# Mutating an antibody Fv against a helix-hairpin-helix protein

The target was a helix-hairpin-helix DNA-binding motif class 1 domain-containing protein from Alteromonas lipolytica, possibly just one domain of it.

Target sequence: MTLAMLGGFSQASADSLTMTDEVKQVASTEALLNINTASLEQLMALPGIGKSKAAAIIQYREAQGPFTSIDDLINVKGIGHKMLAKLTGAIEAR

Starting Fv: VH: QVQLQESGPGLVAPSQSLSITCTVSGFSDKVYLDNWVRQPPGKGLEWLGMIRQNGGTVYNSALKSRLSISKDNSKSQVFLKMNSLHTDDTARYYCARRPSPNSDYWGQGTTVTVSS VL: DIVLTQSPASLSASVGETVTITCRASGNIDSEVAWYQQKQGKSPQLLVYYVDLLADGVPSRFSGSGSGTQYSLKINSLQPDDFGSYYCQHFQGVTTFGGGTKLEIK

Co-folded model of the target and the binder:
């Protein structure tokens, strides 16, 4: 806190690690985003997913029917294996 | 070039059924969905329903009990059937294909008059 | 069911002017809004999708905006070819169109 001398740096680091762990715990307990029902705005909250890609995801599921697996996202224009790997753990196809 | 063409009966009596065929040509897209929309004379657009590439359908809830949309991919055709016609069903009927979020293609429409 | 109310129902404007057409939804439609143009005697054509993305071939003098229940289509620097009817559209499972706005060029 105000004692940001050498001990404060160590405490800030410990607090930072605690905050990081708490954020991870909260993230790991949140429901995954269902790509079969997600709105444009919800999809845009995903890493690397802008408005154009979110629109492409929705167009695909409306044209082809619900995704049966998150791996099917590779079929959406602009979504490659690298991006799909970033999304793993944040999405589901239910 | 990309074309959609509606073919319908023109004049139909009340209480009978309407069948319209949409023939699609010039498309190479692998992902698309098809819509039916009608427009009564001098009035606005009314969506009737859509059919997904896999055959799944969604209908206008007010008309759902009278509508059936189907397709034959081998002939590149989409079909609209409407039962129990009323004079209020007089309209120009359109089919439209949406191959991507950023573009769609419409037929010229076909006029159906429901009259005795 | 979502109802889309467009205003004005009709308007007249001169070439070179800027006009704005509005579309109000009866409930939150989460940016699932498109705009269509229909010229006299022609089929509708997509102008804007997802509020503000221009469809292929649409000139940049068309722009969309809005959020929640209130959406707008703006046409800058009107051209003679812009007259016709404009419809907003909502899609979320069932699709609905607004009642339309007729634009007449003086």
């Amino acid at each position: 806190m105000t004692l940001a001398m050498l001990g404060g740096f160590s405490q800030a680091s410990a607090d930072s690690l605690t905050m990081t762990d708490e954020v991870k715990q909260v993230a790991s307990t949140e429901a995954l985003l269902n790509i079969n029902t997600a709105s444009l705005e919800q999809l845009m909250a995903l890493p690397g997913i802008g408005k154009s890609k979110a629109a492409a995801i929705i167009q695909y599921r409306e044209a082809q029917g619900p995704f049966t697996s998150i791996d099917d996202l590779i079929n959406v224009k602009g979504i490659g294996h690298k991006m799909l790997a970033k999304l793993t753990g944040a999405i589901e196809a239910r | 070039q990309v074309q959609l063409q509606e073919s319908g009966p023109g004049l139909v009596a009340p209480s009978q059924s309407l069948s319209i065929t949409c023939t699609v040509s010039g498309f190479s897209d692998k992902v698309y969905l098809d819509n039916w929309v009608r427009q009564p004379p001098g009035k606005g657009l009314e969506w009737l329903g859509m059919i997904r590439q896999n055959g799944g359908t969604v209908y206008n809830s007010a008309l759902k009990s009278r509508l059936s949309i189907s397709k034959d991919n081998s002939k590149s055709q989409v079909f609209l059937k409407m039962n129990s016609l009323h004079t209020d069903d007089t309209a120009r009927y359109y089919c439209a294909r949406r191959p991507s979020p950023n573009s769609d293609y419409w037929g010229q429409g076909t006029t159906v008059t429901v009259s005795s | 069911d979502i109802v889309l109310t467009q205003s004005p129902a009709s308007l007249s404007a001169s070439v070179g002017e800027t006009v704005t057409i509005t579309c109000r939804a009866s409930g939150n439609i989460d940016s699932e809004v498109a705009w269509y143009q229909q010229k006299q005697g022609k089929s509708p054509q997509l102008l804007v999708y997802y509020v503000d993305l221009l469809a292929d071939g649409v000139p940049s003098r068309f722009s969309g905006s809005g959020s929640g229940t209130q959406y707008s289509l703006k046409i800058n620097s009107l051209q003679p070819d812009d007259f016709g009817s404009y419809y907003c559209q909502h899609f979320q499972g069932v699709t609905t169109f607004g009642g339309g706005t007729k634009l007449e060029i003086k």

The site was mostly helical, running from K51 to Q64, with L40 and E41 alongside. Binder residues are always marked heavy or light, and unmarked residues are the target's. Numbering is sequential along each chain.

All structures, and all verdicts on whether binding rose, fell or held, were computed rather than measured. Each round mutated the best design so far, the parent, and was compared with it.

## Round 1: heavy K30→T, heavy R98→T, light S31→R

The backbones of heavy K30 and heavy R98 hydrogen-bonded to Q64 and Q59 respectively, and light S31 bonded to E41. The variant scored level with the parent and was dropped. The pose shifted, but both backbone bonds survived. Light R31 salt-bridged to E41 while approaching K51, so attraction and repulsion may have cancelled.

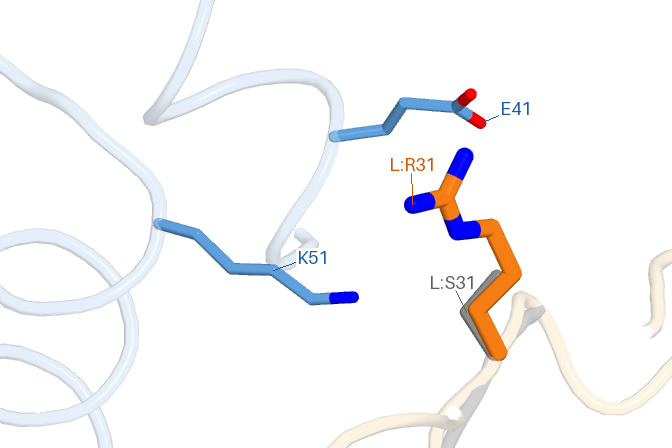
Light S31→R with E41 and K51, the old binder overlaid on the new pose (old side chain gray, new orange, target blue). Each close-up shows one of several predicted models, with close polar atoms joined by dashes; the text goes by what most predictions agree on, which may be fewer bonds.

## Round 2: heavy S100→N, light D30→A

Heavy S100 grazed Q59, and light D30 lay near the similarly charged E41. The computed outcome was neutral, so the parent stayed. Both replacements made only faint contact, suggesting that the repulsion had cost little.

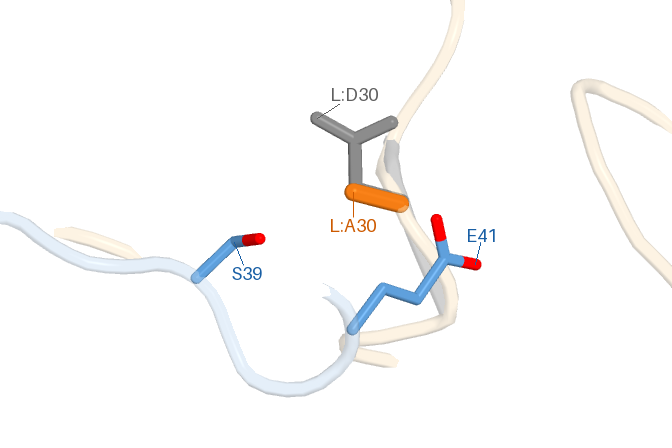
Light D30→A with S39 and E41.

## Round 3: heavy R52→N, light Y50→F

Heavy R52 packed against E62 and A63, holding E62 by a salt bridge and a hydrogen bond to its backbone. Light Y50 lay against L40, A55 and I58, its backbone bonded to K51. The pair was computed to be unfavorable, and no reliable pose emerged. Losing arginine's reach and charge, or tyrosine's hydroxyl, could have been responsible.

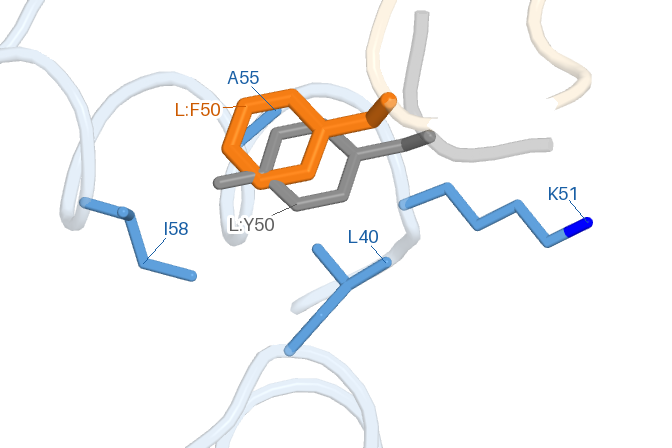
Light Y50→F with L40, K51, A55 and I58.

## Round 4: heavy R52→K, heavy S100→H, light V51→W, light L53→Q

Heavy R52 held E62, heavy S100 brushed Q59, light V51 brushed K51, and light L53 packed against K51. By the score the variant was inferior, and its placement was uncertain. Lysine kept the charge without arginine's branched hydrogen-bonding group, though any of the mutations could have mattered.

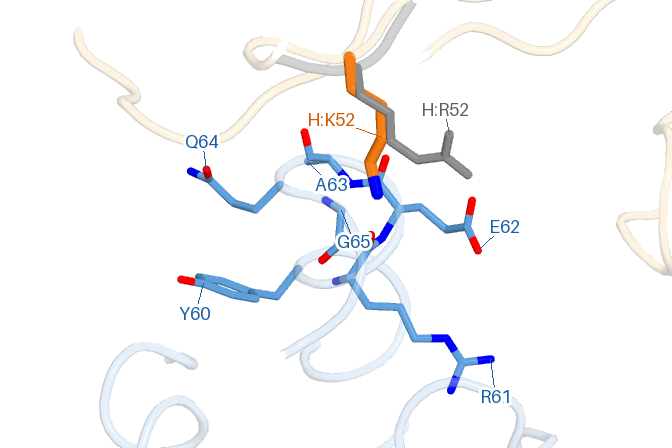
Heavy R52→K on the parent's pose, with Y60 through G65.

## Round 5: heavy Y32→L, heavy R52→N, light Y50→A

Heavy Y32 skimmed Q59 and A63, heavy R52 gripped E62, and light Y50 covered L40, A55 and I58. This set was computed to be unfavorable, with no dependable pose. The smaller side chains probably left both main patches poorly covered.

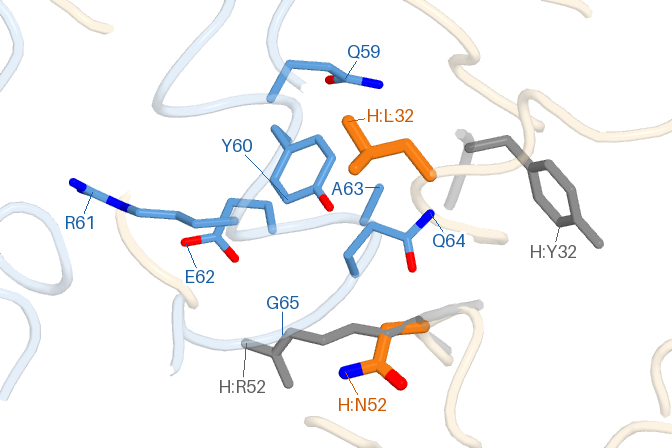
Heavy R52→N and heavy Y32→L on the parent's pose, with Q59 through G65.

## Round 6: heavy S100→T, light Y50→R

Heavy S100 was marginal to Q59, while light Y50 sat on the nonpolar patch around A55. The result was inferior by the score and could not be placed confidently. Arginine plausibly suited neither that patch nor the positive K51.

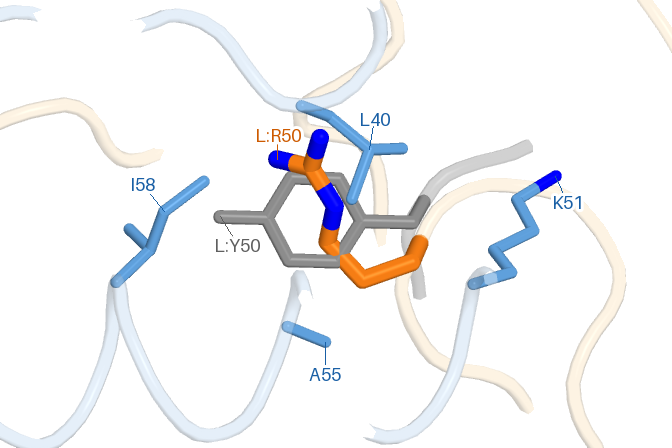
Light Y50→R with L40, K51, A55 and I58.

## Round 7: heavy Q53→T, light V51→I

Heavy Q53 bonded to Q64 and, backbone to backbone, to A63. Light V51 hardly reached K51. The pair was superior by the score and became the parent.

Heavy T53 kept only the A63 bond, light I51 had no steady contact, and heavy K30 lost its Q64 bond. However, heavy N54 gained a backbone bond to A63 and packing on Q64, and heavy P101 reached A56. The shorter threonine may have let its loop settle closer.

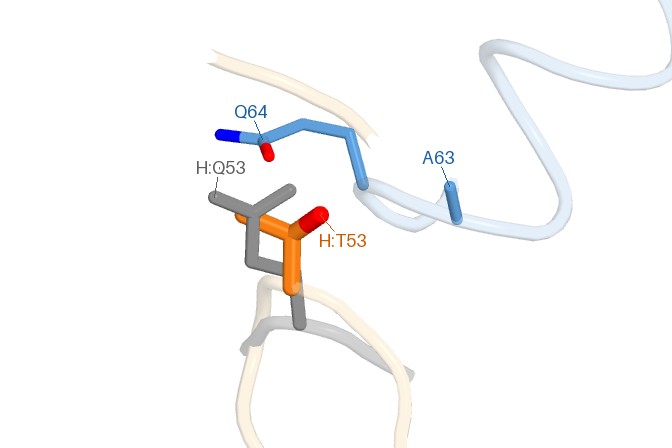
Heavy Q53→T with A63 and Q64.

## Round 8: heavy R98→N, light L53→W

Heavy R98 bonded to Q59 through its backbone, and light L53 rested on K51. Computation found the pair strongly unfavorable and gave no trustworthy pose. Tryptophan may have been too bulky, but its effect was not isolated.

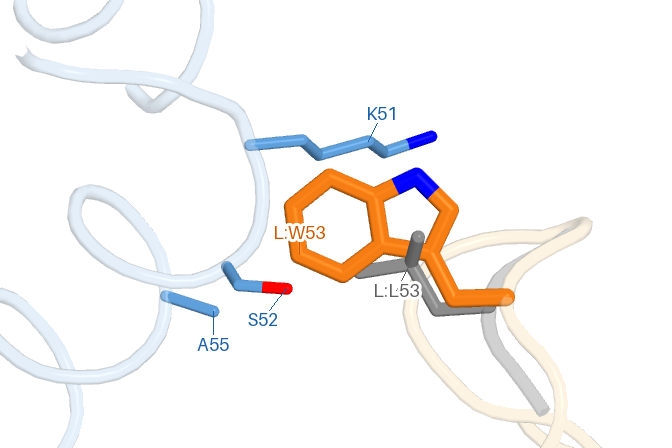
Light L53→W on the parent's pose, with K51, S52 and A55.

## Round 9: heavy R98→E, light V33→L

Heavy R98 had its backbone bond to Q59, while light V33 had no steady target contact. The variant was far inferior by the score, with its pose unresolved. The contacts did not explain why.

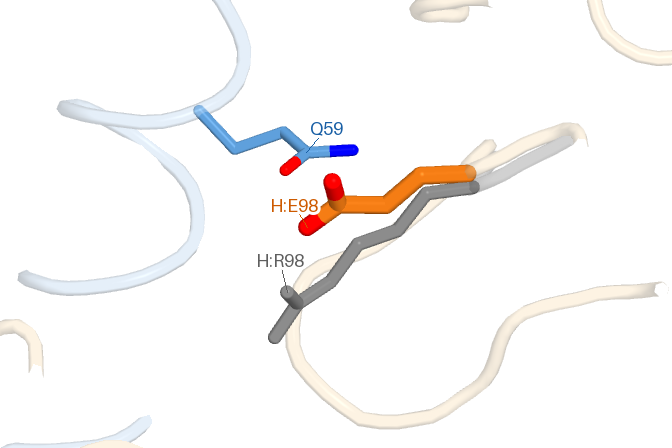
Heavy R98→E on the parent's pose, with Q59.

## Round 10: heavy N102→D, light E32→R

Heavy N102 made no steady contact, and light E32 only grazed I58. These mutations were computed to be favorable and were carried forward. Light R32 salt-bridged to E62 despite the nearby R61, while heavy R52 lost its own bridge to E62. Heavy D102 had no steady partner. Replacing an acid with a base near E62 probably helped.

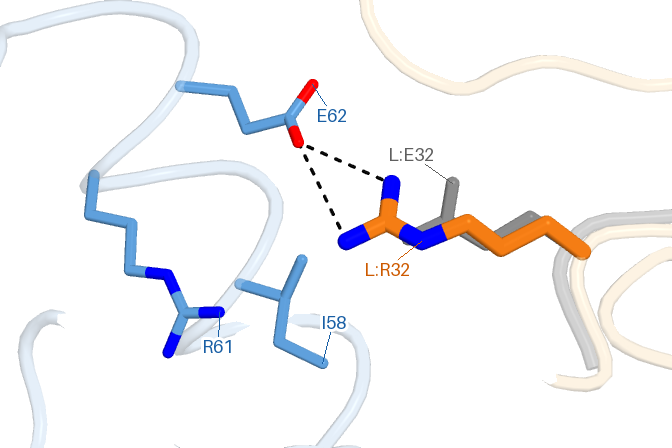
Light E32→R with I58, R61 and E62.

## Round 11: heavy L33→I, heavy R98→E

Heavy L33 now packed against Q59 and A63, and the heavy R98 backbone bonded to Q59. The score rated the variant inferior. Heavy I33 kept only A63, and heavy E98 scarcely met Q59, which bonded to the heavy P99 backbone instead. Heavy P101 left A55 and Q59 for S52, and light Y50 gained packing on K51. Looser packing around Q59 was a possible cause.

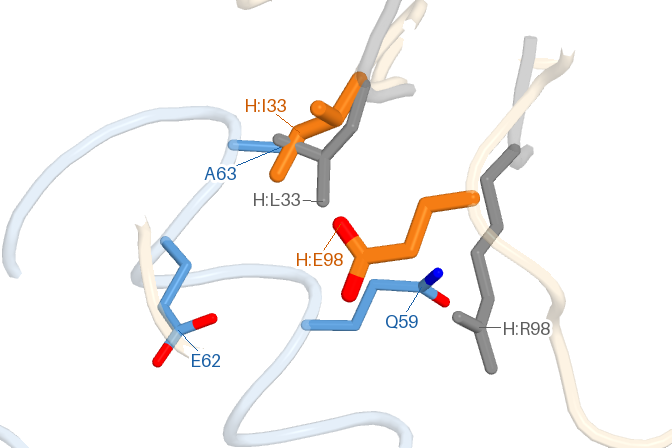
Heavy L33→I and heavy R98→E with Q59, E62 and A63.

## Round 12: heavy P99→T, heavy P101→S, light S31→D, light Y50→M

Heavy P101 packed against A55, A56 and Q59, and light Y50 against L40 and A55. Heavy P99 brushed Q59, and light S31 brushed L40. The set was computed to be highly unfavorable, yielding no credible pose. Removing the prolines may have loosened CDR-H3 while stripping nonpolar cover from the helix.

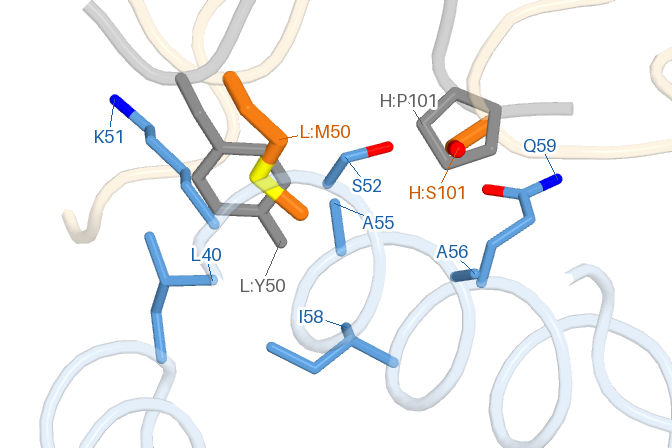
Light Y50→M and heavy P101→S with L40, K51, S52, A55, A56, I58 and Q59.

## Round 13: heavy Y32→L, heavy P101→R, light S31→W, light L53→F

Heavy P101 covered A55, A56 and Q59, and light L53 leaned on K51. Heavy Y32 skimmed A63, and light S31 skimmed L40. By the score this design was much inferior, and its docking was uncertain. Larger side chains may have crowded the helix.

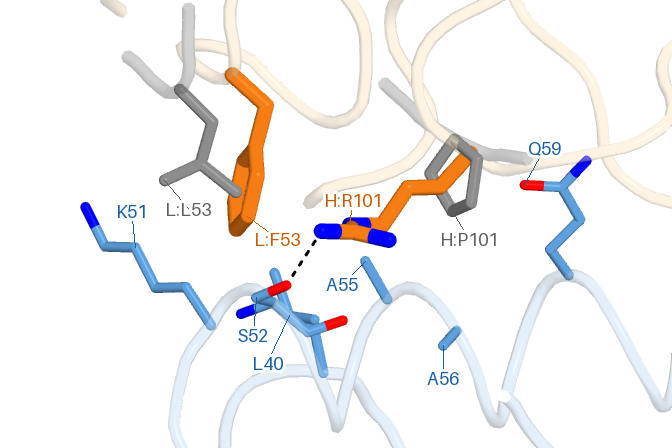
Heavy P101→R and light L53→F with L40, K51, S52, A55, A56 and Q59.

## Round 14: heavy D29→E, heavy D104→Q, light V33→L

None of these residues steadily touched the target. The variant was superior by the score and took over as parent. The replacements made no steady contacts either, leaving the gain unexplained. Light V33→L, also present in round 9, was evidently tolerated here.

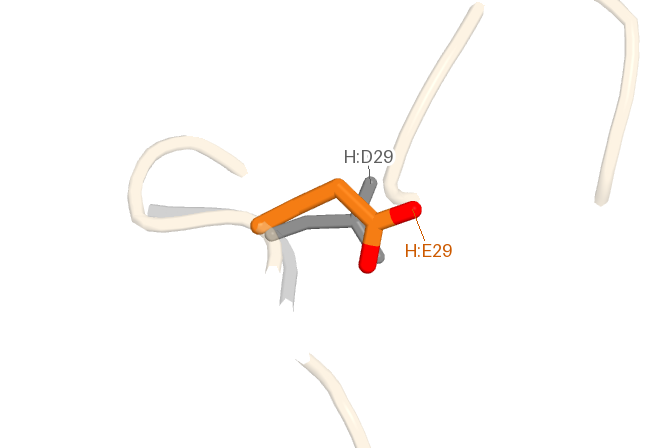
Heavy D29→E, with no target residue close enough to draw.

## Round 15: heavy L33→I, heavy V58→T

Heavy L33 lay against Q59 and A63, while heavy V58 had no steady contact. The score was essentially unchanged, and the parent remained. Heavy I33 kept only A63 and heavy T58 found no partner, so packing on Q59 from here seemed dispensable.

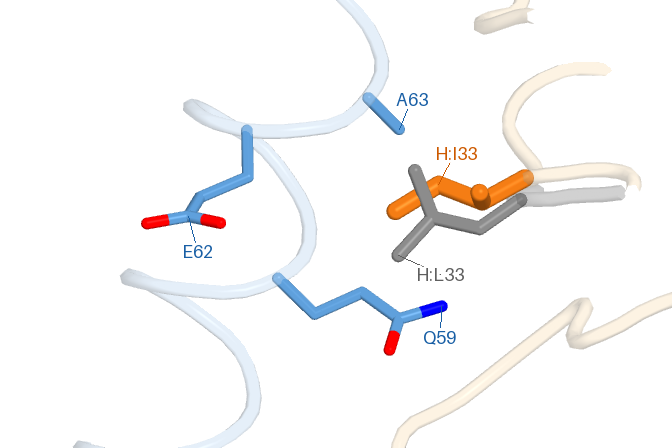
Heavy L33→I with Q59, E62 and A63.

## Round 16: heavy R98→H, light R32→N, light L53→K

Heavy R98 bonded to Q59, light R32 bridged to E62 near R61, and light L53 packed against K51. The combination was computed to be very unfavorable, without a reliable pose. Asparagine could not form the salt bridge, and the added lysine may have repelled K51.

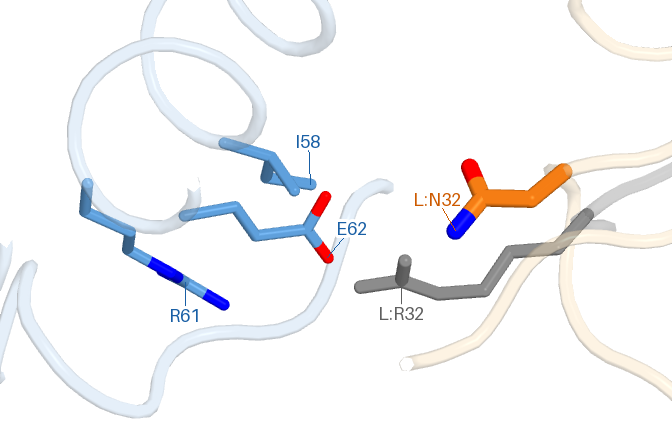
Light R32→N on the parent's pose, with I58, R61 and E62.

## Round 17: heavy P99→F, light L53→Q

Heavy P99 lightly touched Q59, and light L53 rested on K51. The variant proved far inferior by the score, although both replacements kept those contacts. Heavy R98 gained packing and a hydrogen bond with Q59, heavy L33 traded Q59 for E62, and heavy N54 lost its backbone bond to A63. Altered loop shape or a more polar neighbor for K51 may have been costly.

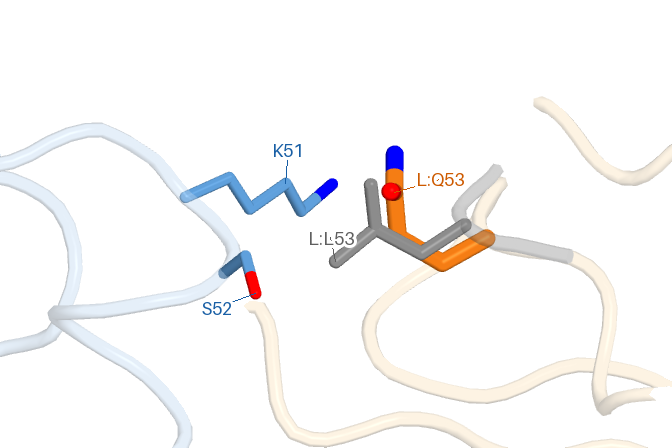
Light L53→Q with K51 and S52.

## Round 18: heavy L33→I, heavy V58→T, heavy R98→E, light T95→Y

Heavy L33 packed against Q59 and A63, and the heavy R98 backbone bonded to Q59. Heavy V58 and light T95 had no steady contacts. This set was computed to be favorable and was adopted.

Heavy I33 packed on A63, heavy E98 kept the backbone bond, and the other replacements found no steady partner. Comparison with round 15 pointed to heavy R98→E, light T95→Y or both, though the contacts offered no explanation. Heavy R98→E had accompanied losses in rounds 9 and 11, so its value may depend on context.

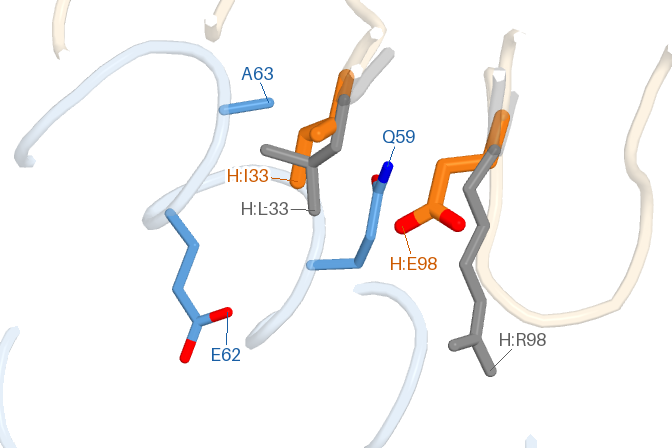
Heavy L33→I and heavy R98→E with Q59, E62 and A63.

## The best design and what the target wants

The best design combined the mutations of rounds 7, 10, 14 and 18. It was far superior to the start by the score, with a confidently predicted interface.

Final Fv: VH: QVQLQESGPGLVAPSQSLSITCTVSGFSEKVYIDNWVRQPPGKGLEWLGMIRTNGGTTYNSALKSRLSISKDNSKSQVFLKMNSLHTDDTARYYCAREPSPDSQYWGQGTTVTVSS VL: DIVLTQSPASLSASVGETVTITCRASGNIDSRLAWYQQKQGKSPQLLVYYIDLLADGVPSRFSGSGSGTQYSLKINSLQPDDFGSYYCQHFQGVYTFGGGTKLEIK

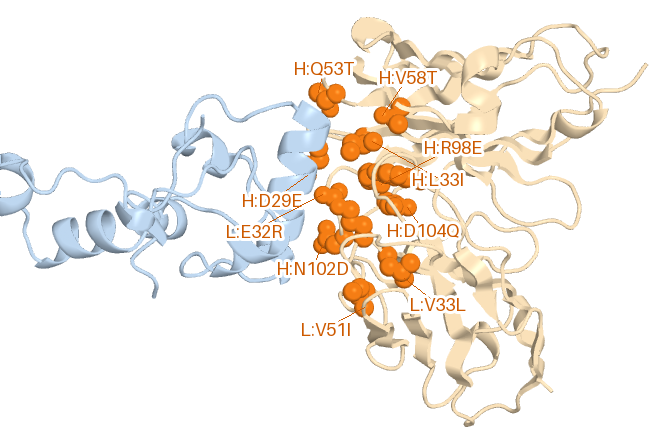
The final complex, with the target pale blue, the binder pale orange and side chains changed from the start as orange spheres.

The predictions favored nonpolar cover along the helix: aromatic light Y50 on L40 and A55, compact heavy P101 on A55, A56 and Q59, and aliphatic light L53 on K51 and S52. Heavy V31 covered Y60, A63 and Q64, with leucine or isoleucine at heavy 33 against A63.

They also favored complementary charges: light R32 with E62, light D52 with K51 and, in the final model, heavy D102 with K77. Heavy R52 bonded to the E62 backbone. The backbones of heavy T53 and heavy N54, both small polar residues, held A63, and that of heavy E98 held Q59.

The predictions argued against replacing heavy R52, heavy P99, heavy P101, light Y50 or light L53, and against removing the positive charge of light R32. Every such variant was inferior, although each carried other mutations, so no single position was shown to be essential.